# Shaping a minibinder against an ORF6N domain-containing protein

The target is an ORF6N domain-containing protein from Bacillota, possibly just one domain of it.

Target sequence: MNNLQIIEHEGIRVLTTQQLSEVYETSTENIKQNFKRNKERFNEGRDYYLLKGEQLKEFLQVTNSHLQNQSKIRSMYLWTERGANRHSKILDTDMAWKQFDILEETYFKVKSMSAMQMLKKITLRK

Its site is a helical surface mixing aromatic, aliphatic and charged side chains. The binder is a helical miniprotein of 75 residues.

Starting binder: ETELDKILKKLREAVEELLKTKDLEKFEKQMEEIKSDFEELKEKSPSPEELLLIEAIEFGFQIAQKIYEAIKASQ

Folding the sequences together gives this model.
Amino acid sequence: MNNLQIIEHEGIRVLTTQQLSEVYETSTENIKQNFKRNKERFNEGRDYYLLKGEQLKEFLQVTNSHLQNQSKIRSMYLWTERGANRHSKILDTDMAWKQFDILEETYFKVKSMSAMQMLKKITLRK
Amino acid sequence: ETELDKILKKLREAVEELLKTKDLEKFEKQMEEIKSDFEELKEKSPSPEELLLIEAIEFGFQIAQKIYEAIKASQ
């Protein structure tokens, strides 16, 4: 049973990038890269909040038990439900495209096996 | 390059273009053409080896549909 810490920002449930990566079983690096490549599809205040300075310090104090290295963090993204849903769509596309690469590898491996069987036939006739 | 190889190549190219341009209408037209060509090939009494390749291409169409639906939902 997975227990995610419930985090609120301005009365809205949010997830950190780490929590989002755990929910979607991907890396934080992949989430960050997908955001960078699709930034125009995300609206600050609707899909995410970017916390810096005093807002970040205040947030970290309230949620302190899970963020041990607070002095090294200069900014943090918090993802709303809408932002998480947008990430989910991007990840679905990314995953499916990777499955297509595996499919192509499999297709040509099957062809190679058939060619090998044909070569065995020719060799046996000699 | 076999006719089945050409189907897979067309399918990959259509998906790549969809990912790049997000043009749903063009993809839909491309898919109709690719599916028609594929169905014709399946009617030509494929060998057991070709049946495996056909199965792989069927899975490719399922993947393409998933990508299409994800892009459509994000618009």
């Amino acid at each position: 049973m997975n227990n995610l810490q419930i985090i609120e920002h301005e009365g809205i449930r949010v997830l950190t990038t780490q929590q989002l990566s755990e929910v979607y079983e991907t890396s934080t690096e992949n989430i960050k890269q997908n955001f960078k490549r699709n930034k125009e599809r995300f609206n600050e205040g609707r899909d995410y909040y970017l916390l810096k300075g005093e807002q970040l310090k205040e947030f970290l104090q309230v949620t302190n038990s899970h963020l041990q290295n607070q002095s090294k963090i200069r900014s943090m993204y918090l993802w709303t439900e809408r932002g998480a849903n947008r990430h989910s769509k991007i990840l679905d596309t990314d995953m499916a495209w990777k499955q297509f690469d595996i499919l192509e590898e499999t297709y040509f491996k099957v062809k190679s096996m058939s060619a090998m069987q044909m070569l065995k036939k020719i060799t046996l006739r000699k | 390059e076999t006719e089945l190889d050409k189907i897979l190549k067309k399918l990959r190219e259509a998906v790549e273009e969809l990912l790049k341009t997000k043009d749903l209408e063009k993809f839909e037209k491309q898919m109709e053409e690719i599916k028609s060509d594929f169905e014709e090939l399946k009617e030509k009494s494929p060998s057991p080896e070709e049946l495996l390749l056909i199965e792989a291409i069927e899975f490719g169409f399922q993947i393409a549909q998933k990508i299409y639906e994800a892009i459509k939902a994000s618009q």

At the outset, binder helix 1 lies along the target's W97, F100 and Y107, forming salt bridges with D101, E104 and K111. Helix 3 runs alongside, from the target's A96 to S114. Every structure and binding outcome here is predicted, not measured. Each variant is compared with the parent, the best design so far.

## 1. L52W, L53W and F59L

What happens when helix 3 takes L52W, L53W and F59L?

Result: Predicted affinity falls, and the starting design remains the parent. W53 meets the target's Y107, V110 and K111 just as leucine does, and W52 adds Y107 to its V110 contact. However, L59 only grazes the target's L103, which phenylalanine rests against, and binder E49 leaves target S114. Added bulk or lost coverage could be responsible.

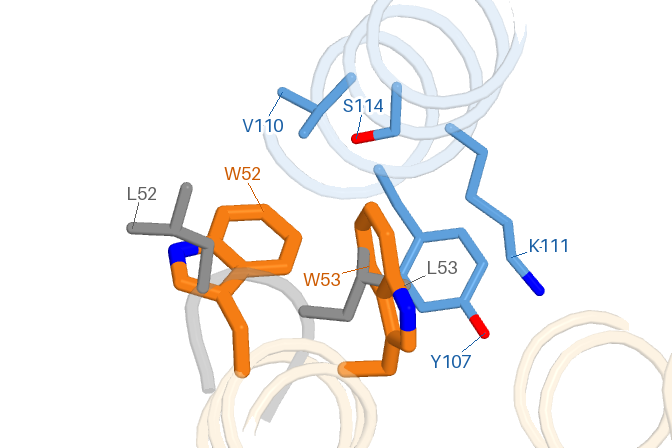
Binder edits L53W and L52W near target Y107, V110, K111 and S114, with old side chains gray, new ones orange and target residues blue. The close-ups each come from a single predicted structure, whose polar contacts are dashed; some don't hold up in repeat predictions, and the text doesn't count them.

## 2. V15L, A73Q and S74E

How does V15L in helix 1 fare with A73Q and S74E at the end of helix 3?

Result: The modelled interaction is about as strong as before, so the parent stays. Q73 hydrogen-bonds to the target's K89, and E74 forms a salt bridge with its R41. L15 extends from target W97 to F100, while binder L8 loses F100. The new polar contacts may only repay the cost of shedding water.

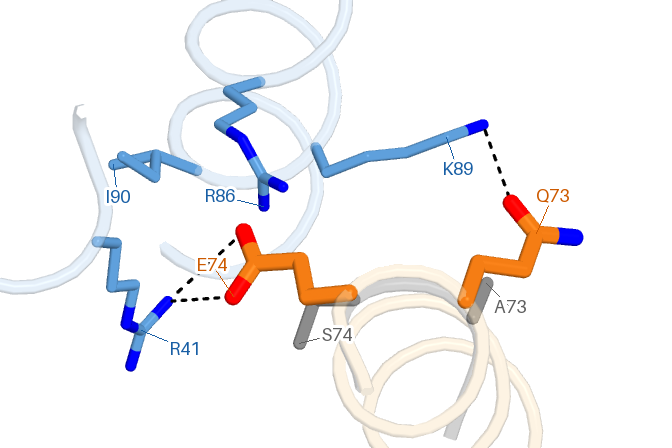
S74E and A73Q beside target R41, R86, K89 and I90.

## 3. E16V, E49I and A56V

What follows from E16V in helix 1, with E49I and A56V in helix 3?

Result: The modelled interface deteriorates, and the edits are dropped. V16 keeps the target's W97, I49 reaches beyond S114 to M118, and V56 settles against L103 and Y107. These gains do not explain the decline. One possibility is that side chains branched close to the backbone suit these helices less than glutamate and alanine do.

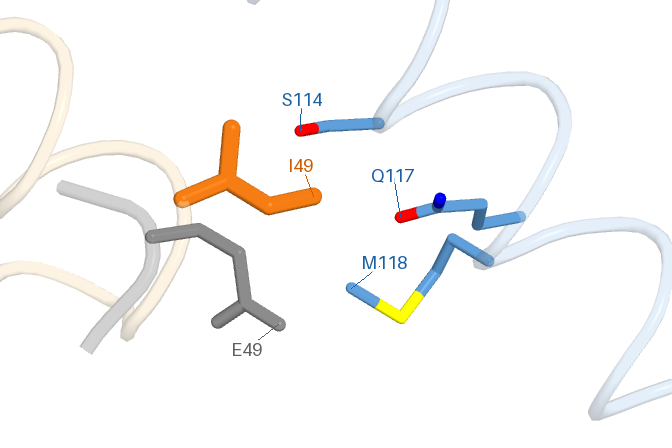
E49I near target S114, Q117 and M118.

## 4. D5S, L53I and I57Q

What do D5S in helix 1 and L53I and I57Q in helix 3 do together?

Result: Predicted affinity falls sharply, with no reliable placement of the binder, so the parent stands. All three original residues touch the target's Y107, and D5 also forms a salt bridge with K111. Serine removes that charge, isoleucine changes the shape and glutamine adds polarity. Disturbing the surroundings of Y107 is a plausible cause, though no edit is isolated.

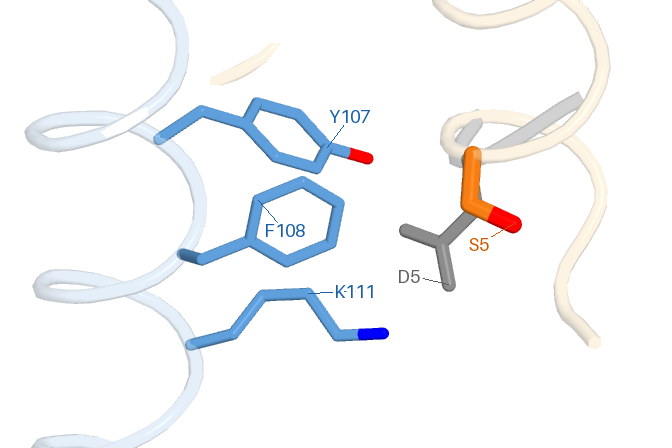
D5S near target Y107, F108 and K111, with the variant laid onto the parent's pose.

## 5. V15R

What does V15R do by itself in helix 1?

Result: The modelled interaction gets much weaker, and valine is retained. V15 offers a compact nonpolar surface to the target's W97. A long, charged arginine may be awkward here, close to the binder's own R12, but the variant's pose is too uncertain to show why.

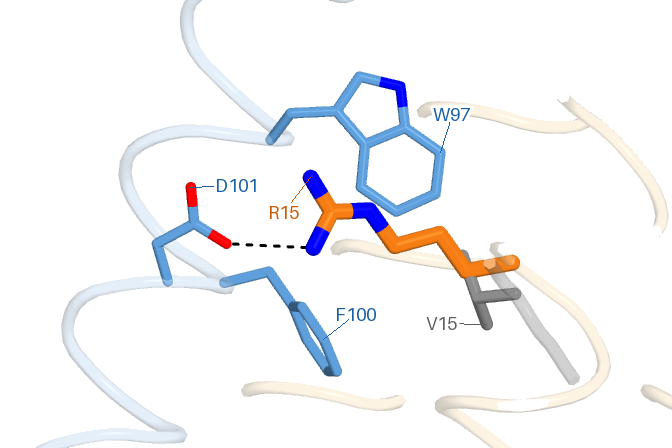
V15R beside target W97, F100 and D101.

## 6. S74L

How does the design respond to S74L at the end of helix 3?

Result: Predicted affinity rises, and this variant becomes the parent. Serine only brushes the target's R41 and R86. Leucine nestles against both, along with K89 and I90, and a backbone hydrogen bond to R86 appears. Arginine and lysine have hydrocarbon stems beneath their charged tips, so this basic patch probably offers leucine a useful nonpolar surface.

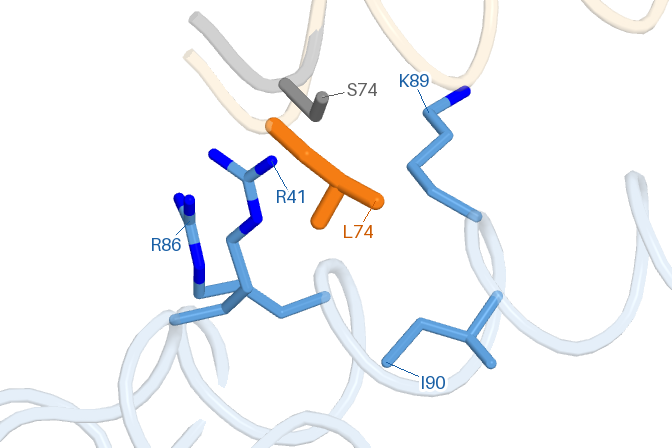
S74L among target R41, R86, K89 and I90.

## 7. L11F, R12K and E49D

Do the chemically similar replacements L11F and R12K in helix 1 and E49D in helix 3 matter?

Result: The modelled interaction weakens, and the parent is kept. F11 still meets the target's F100, and D49 gains a hydrogen bond to S114. K12 keeps the salt bridge to target E104 but loses D101, while binder I67 leaves W97. Arginine's broad charged head may span the acidic pair better than lysine can, although the other edits could contribute.

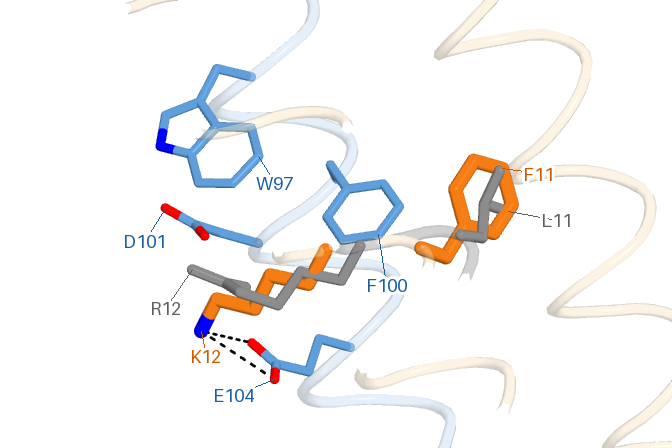
R12K and L11F near target W97, F100, D101 and E104.

## 8. K26L

What is the effect of K26L in helix 2?

Result: Predicted affinity holds about level, and the edit is not adopted. Neither lysine nor leucine makes a lasting contact with the target, which probably explains the indifference.

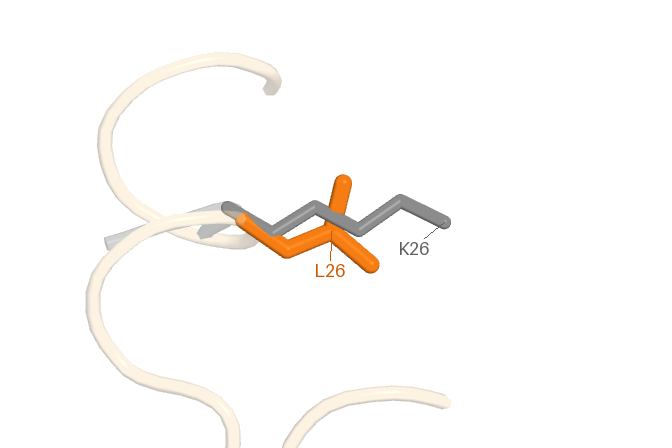
K26L, with no target residue close enough to be drawn.

## 9. A56I

What does A56I bring to helix 3?

Result: The modelled interface is essentially unchanged in quality, so alanine stays. Alanine skims the target's L103 and Y107, whereas isoleucine presses against both and reaches T106 and V110. There is evidently room for more bulk, but the extra contact brings no clear predicted benefit.

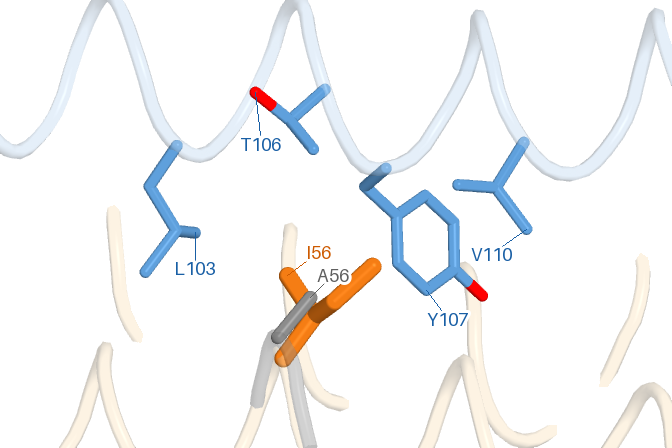
A56I beside target L103, T106, Y107 and V110.

## 10. L8I, E16L and I57A

How do L8I and E16L in helix 1 combine with I57A in helix 3?

Result: Predicted affinity drops steeply and no dependable pose emerges, leaving the parent in place. In the parent, L8 lies against the target's F100, E104 and Y107, E16 against W97, and I57 against Y107. Reshaping one neighbour of Y107 while shortening another may undermine the fit, though E16L could share the blame.

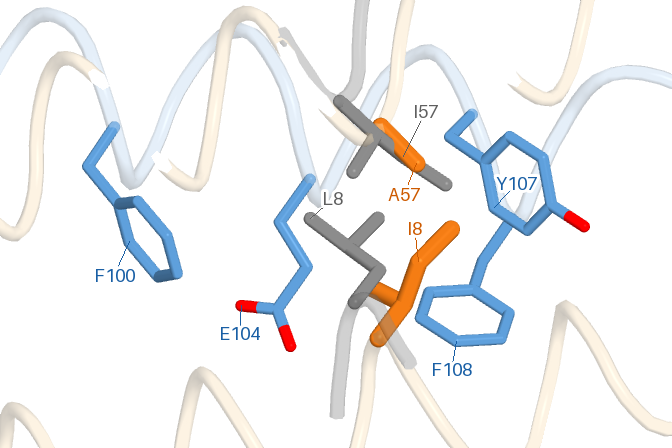
L8I and I57A near target F100, E104, Y107 and F108.

## 11. K66L

What difference does K66L make in helix 3?

Result: The modelled interaction barely shifts in strength, and the parent continues. Lysine has only a glancing contact with the target's Q99, and leucine has no persistent partner. Binder I63 also slips off target L103, apparently at little cost.

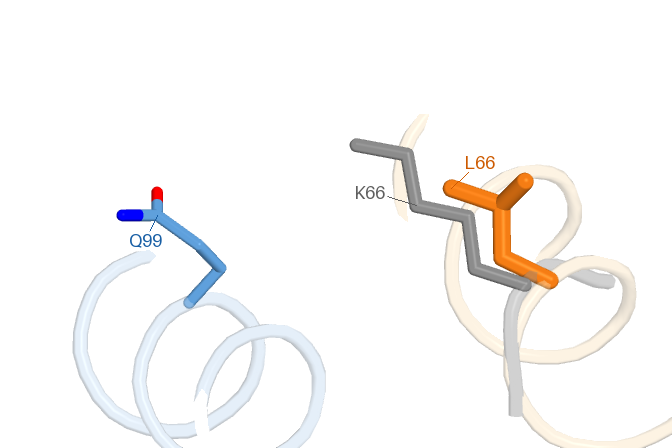
K66L near target Q99.

## 12. L52I, I63L and L74D

What comes of L52I, I63L and L74D along helix 3?

Result: The modelled interface deteriorates, so none is kept. D74 forms salt bridges with the target's R41 and R86 but gives up K89, I90 and the backbone hydrogen bond. I52 nearly loses target V110, and L63 loses L103. Matching charges seems insufficient to offset the nonpolar contact lost across these positions.

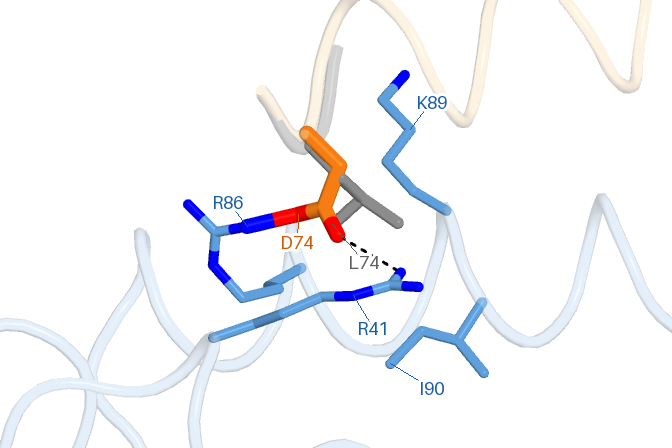
L74D among target R41, R86, K89 and I90.

## 13. L4I, L53M and G60R

Where does L4I in helix 1 lead when joined by L53M and G60R in helix 3?

Result: The modelled interaction becomes far weaker, with no trustworthy pose, and the parent survives. L4 only skirts the target's Y107, while L53 sits against Y107, V110 and K111. G60 faces target F100 and L103, where a large charged residue could crowd a nonpolar surface. That makes G60R a suspect, but it is not tested alone.

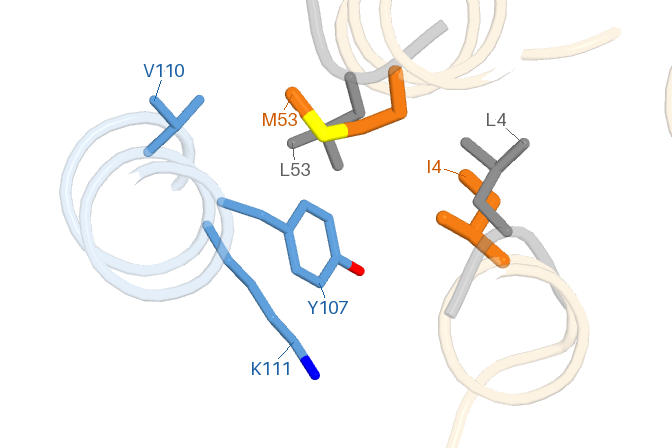
L53M and L4I near target Y107, V110 and K111.

## 14. I57L, A70G and L74F

How does helix 3 take to I57L, A70G and L74F?

Result: Predicted affinity falls a long way, and the edits are discarded. L57 still touches the target's Y107. F74 retains leucine's neighbours but loses the backbone hydrogen bond to target R86, and G70 loses alanine's contact with K89. These changes hardly explain so large a fall, although glycine may also loosen the helix.

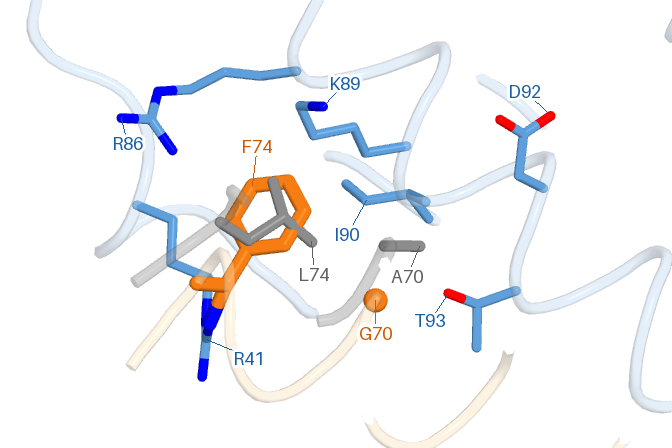
L74F and A70G near target R41, R86, K89, I90, D92 and T93.

## 15. L52P, F61L and A70N

What happens with L52P, F61L and A70N, all in helix 3?

Result: The modelled interface improves, and this variant, which retains S74L, becomes the parent. N70 keeps alanine's contact with the target's K89 and adds hydrogen bonds to D92 and T93. P52 still meets target V110, and position 61 has no stable target contact before or after. Elsewhere, binder L8 trades target F100 for F108, I63 leaves L103, and L74 leaves I90. Asparagine's amide, able to donate and accept hydrogen bonds, is a plausible source of the gain, but credit belongs to the combination.

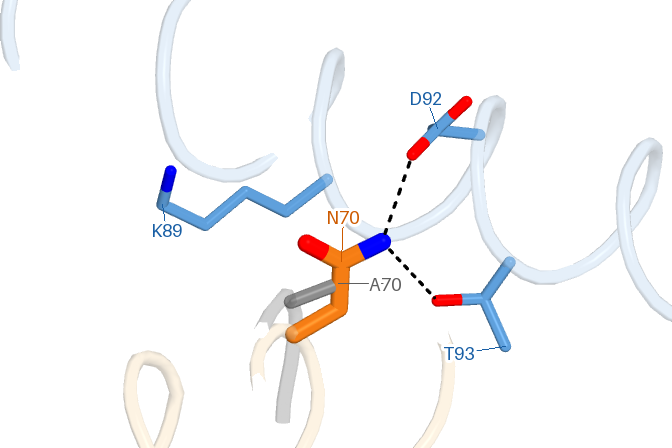
A70N beside target K89, D92 and T93.

## 16. L8V, V15R and E40A

How do L8V and V15R in helix 1 fare with E40A in helix 2?

Result: Predicted affinity declines, and the parent is retained. This time R15 has a defined position, touching the target's W97 and F100 and forming a salt bridge with D101. Binder R12 loses those same contacts, suggesting that the arginines compete. The shorter V8 also loses target F108, while position 40 stays clear of the target.

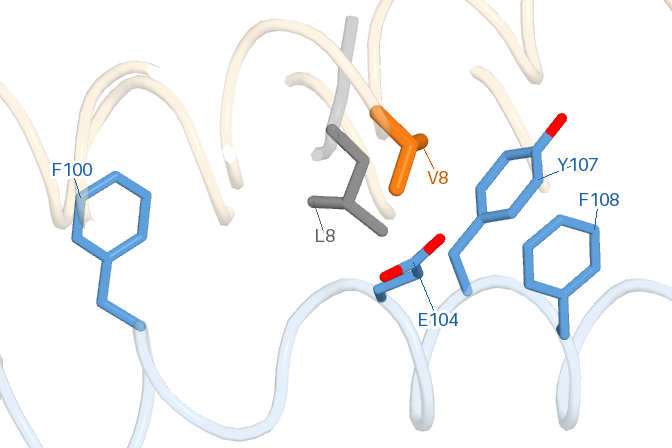
L8V near target F100, E104, Y107 and F108.

## The best design and what this target wants

Variant 15 is the best overall, carrying L52P, F61L, A70N and S74L. Its predicted affinity is far above that of the starting design, and its interface is modelled with confidence.

Final binder: ETELDKILKKLREAVEELLKTKDLEKFEKQMEEIKSDFEELKEKSPSPEELPLIEAIEFGLQIAQKIYENIKALQ

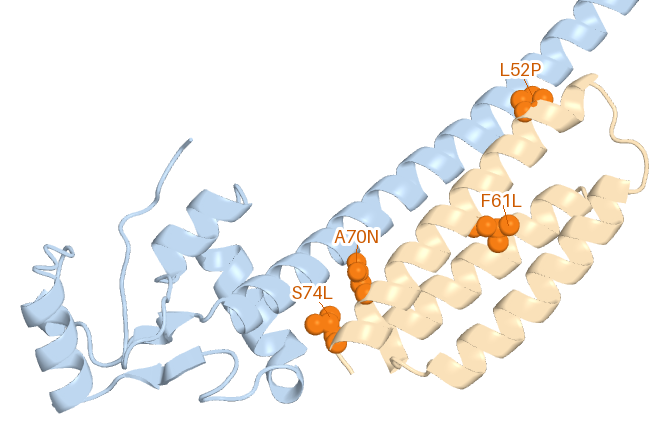
The final complex, with the target pale blue, the binder pale orange and side chains that differ from the start as orange spheres.

The predictions favor nonpolar coverage of the target's aromatic residues: binder L8, L53 and I57 around Y107, L11 and I63 against F100, and V15, L19 and I67 against W97, with F59 covering nearby L103. Charged partners flank this surface, binder D5 pairing with target K111 and binder R12 with D101 and E104. Most of these positions are changed only in groups, if at all, so their individual importance is inferred.

At the end of helix 3, the predictions favor leucine at binder position 74, against the stems of the target's R41, R86 and K89. It is the only edit shown to help on its own, and variants with acidic or aromatic residues there bring no gain. A small polar amide at binder position 70 appears to suit target D92 and T93.

The models argue against arginine at binder position 15, and counsel caution over reshaping positions 8, 53 and 57 or introducing a large charged residue at 60. Adding hydrophobic side chains at 26, 56 or 66 yields no clear predicted return.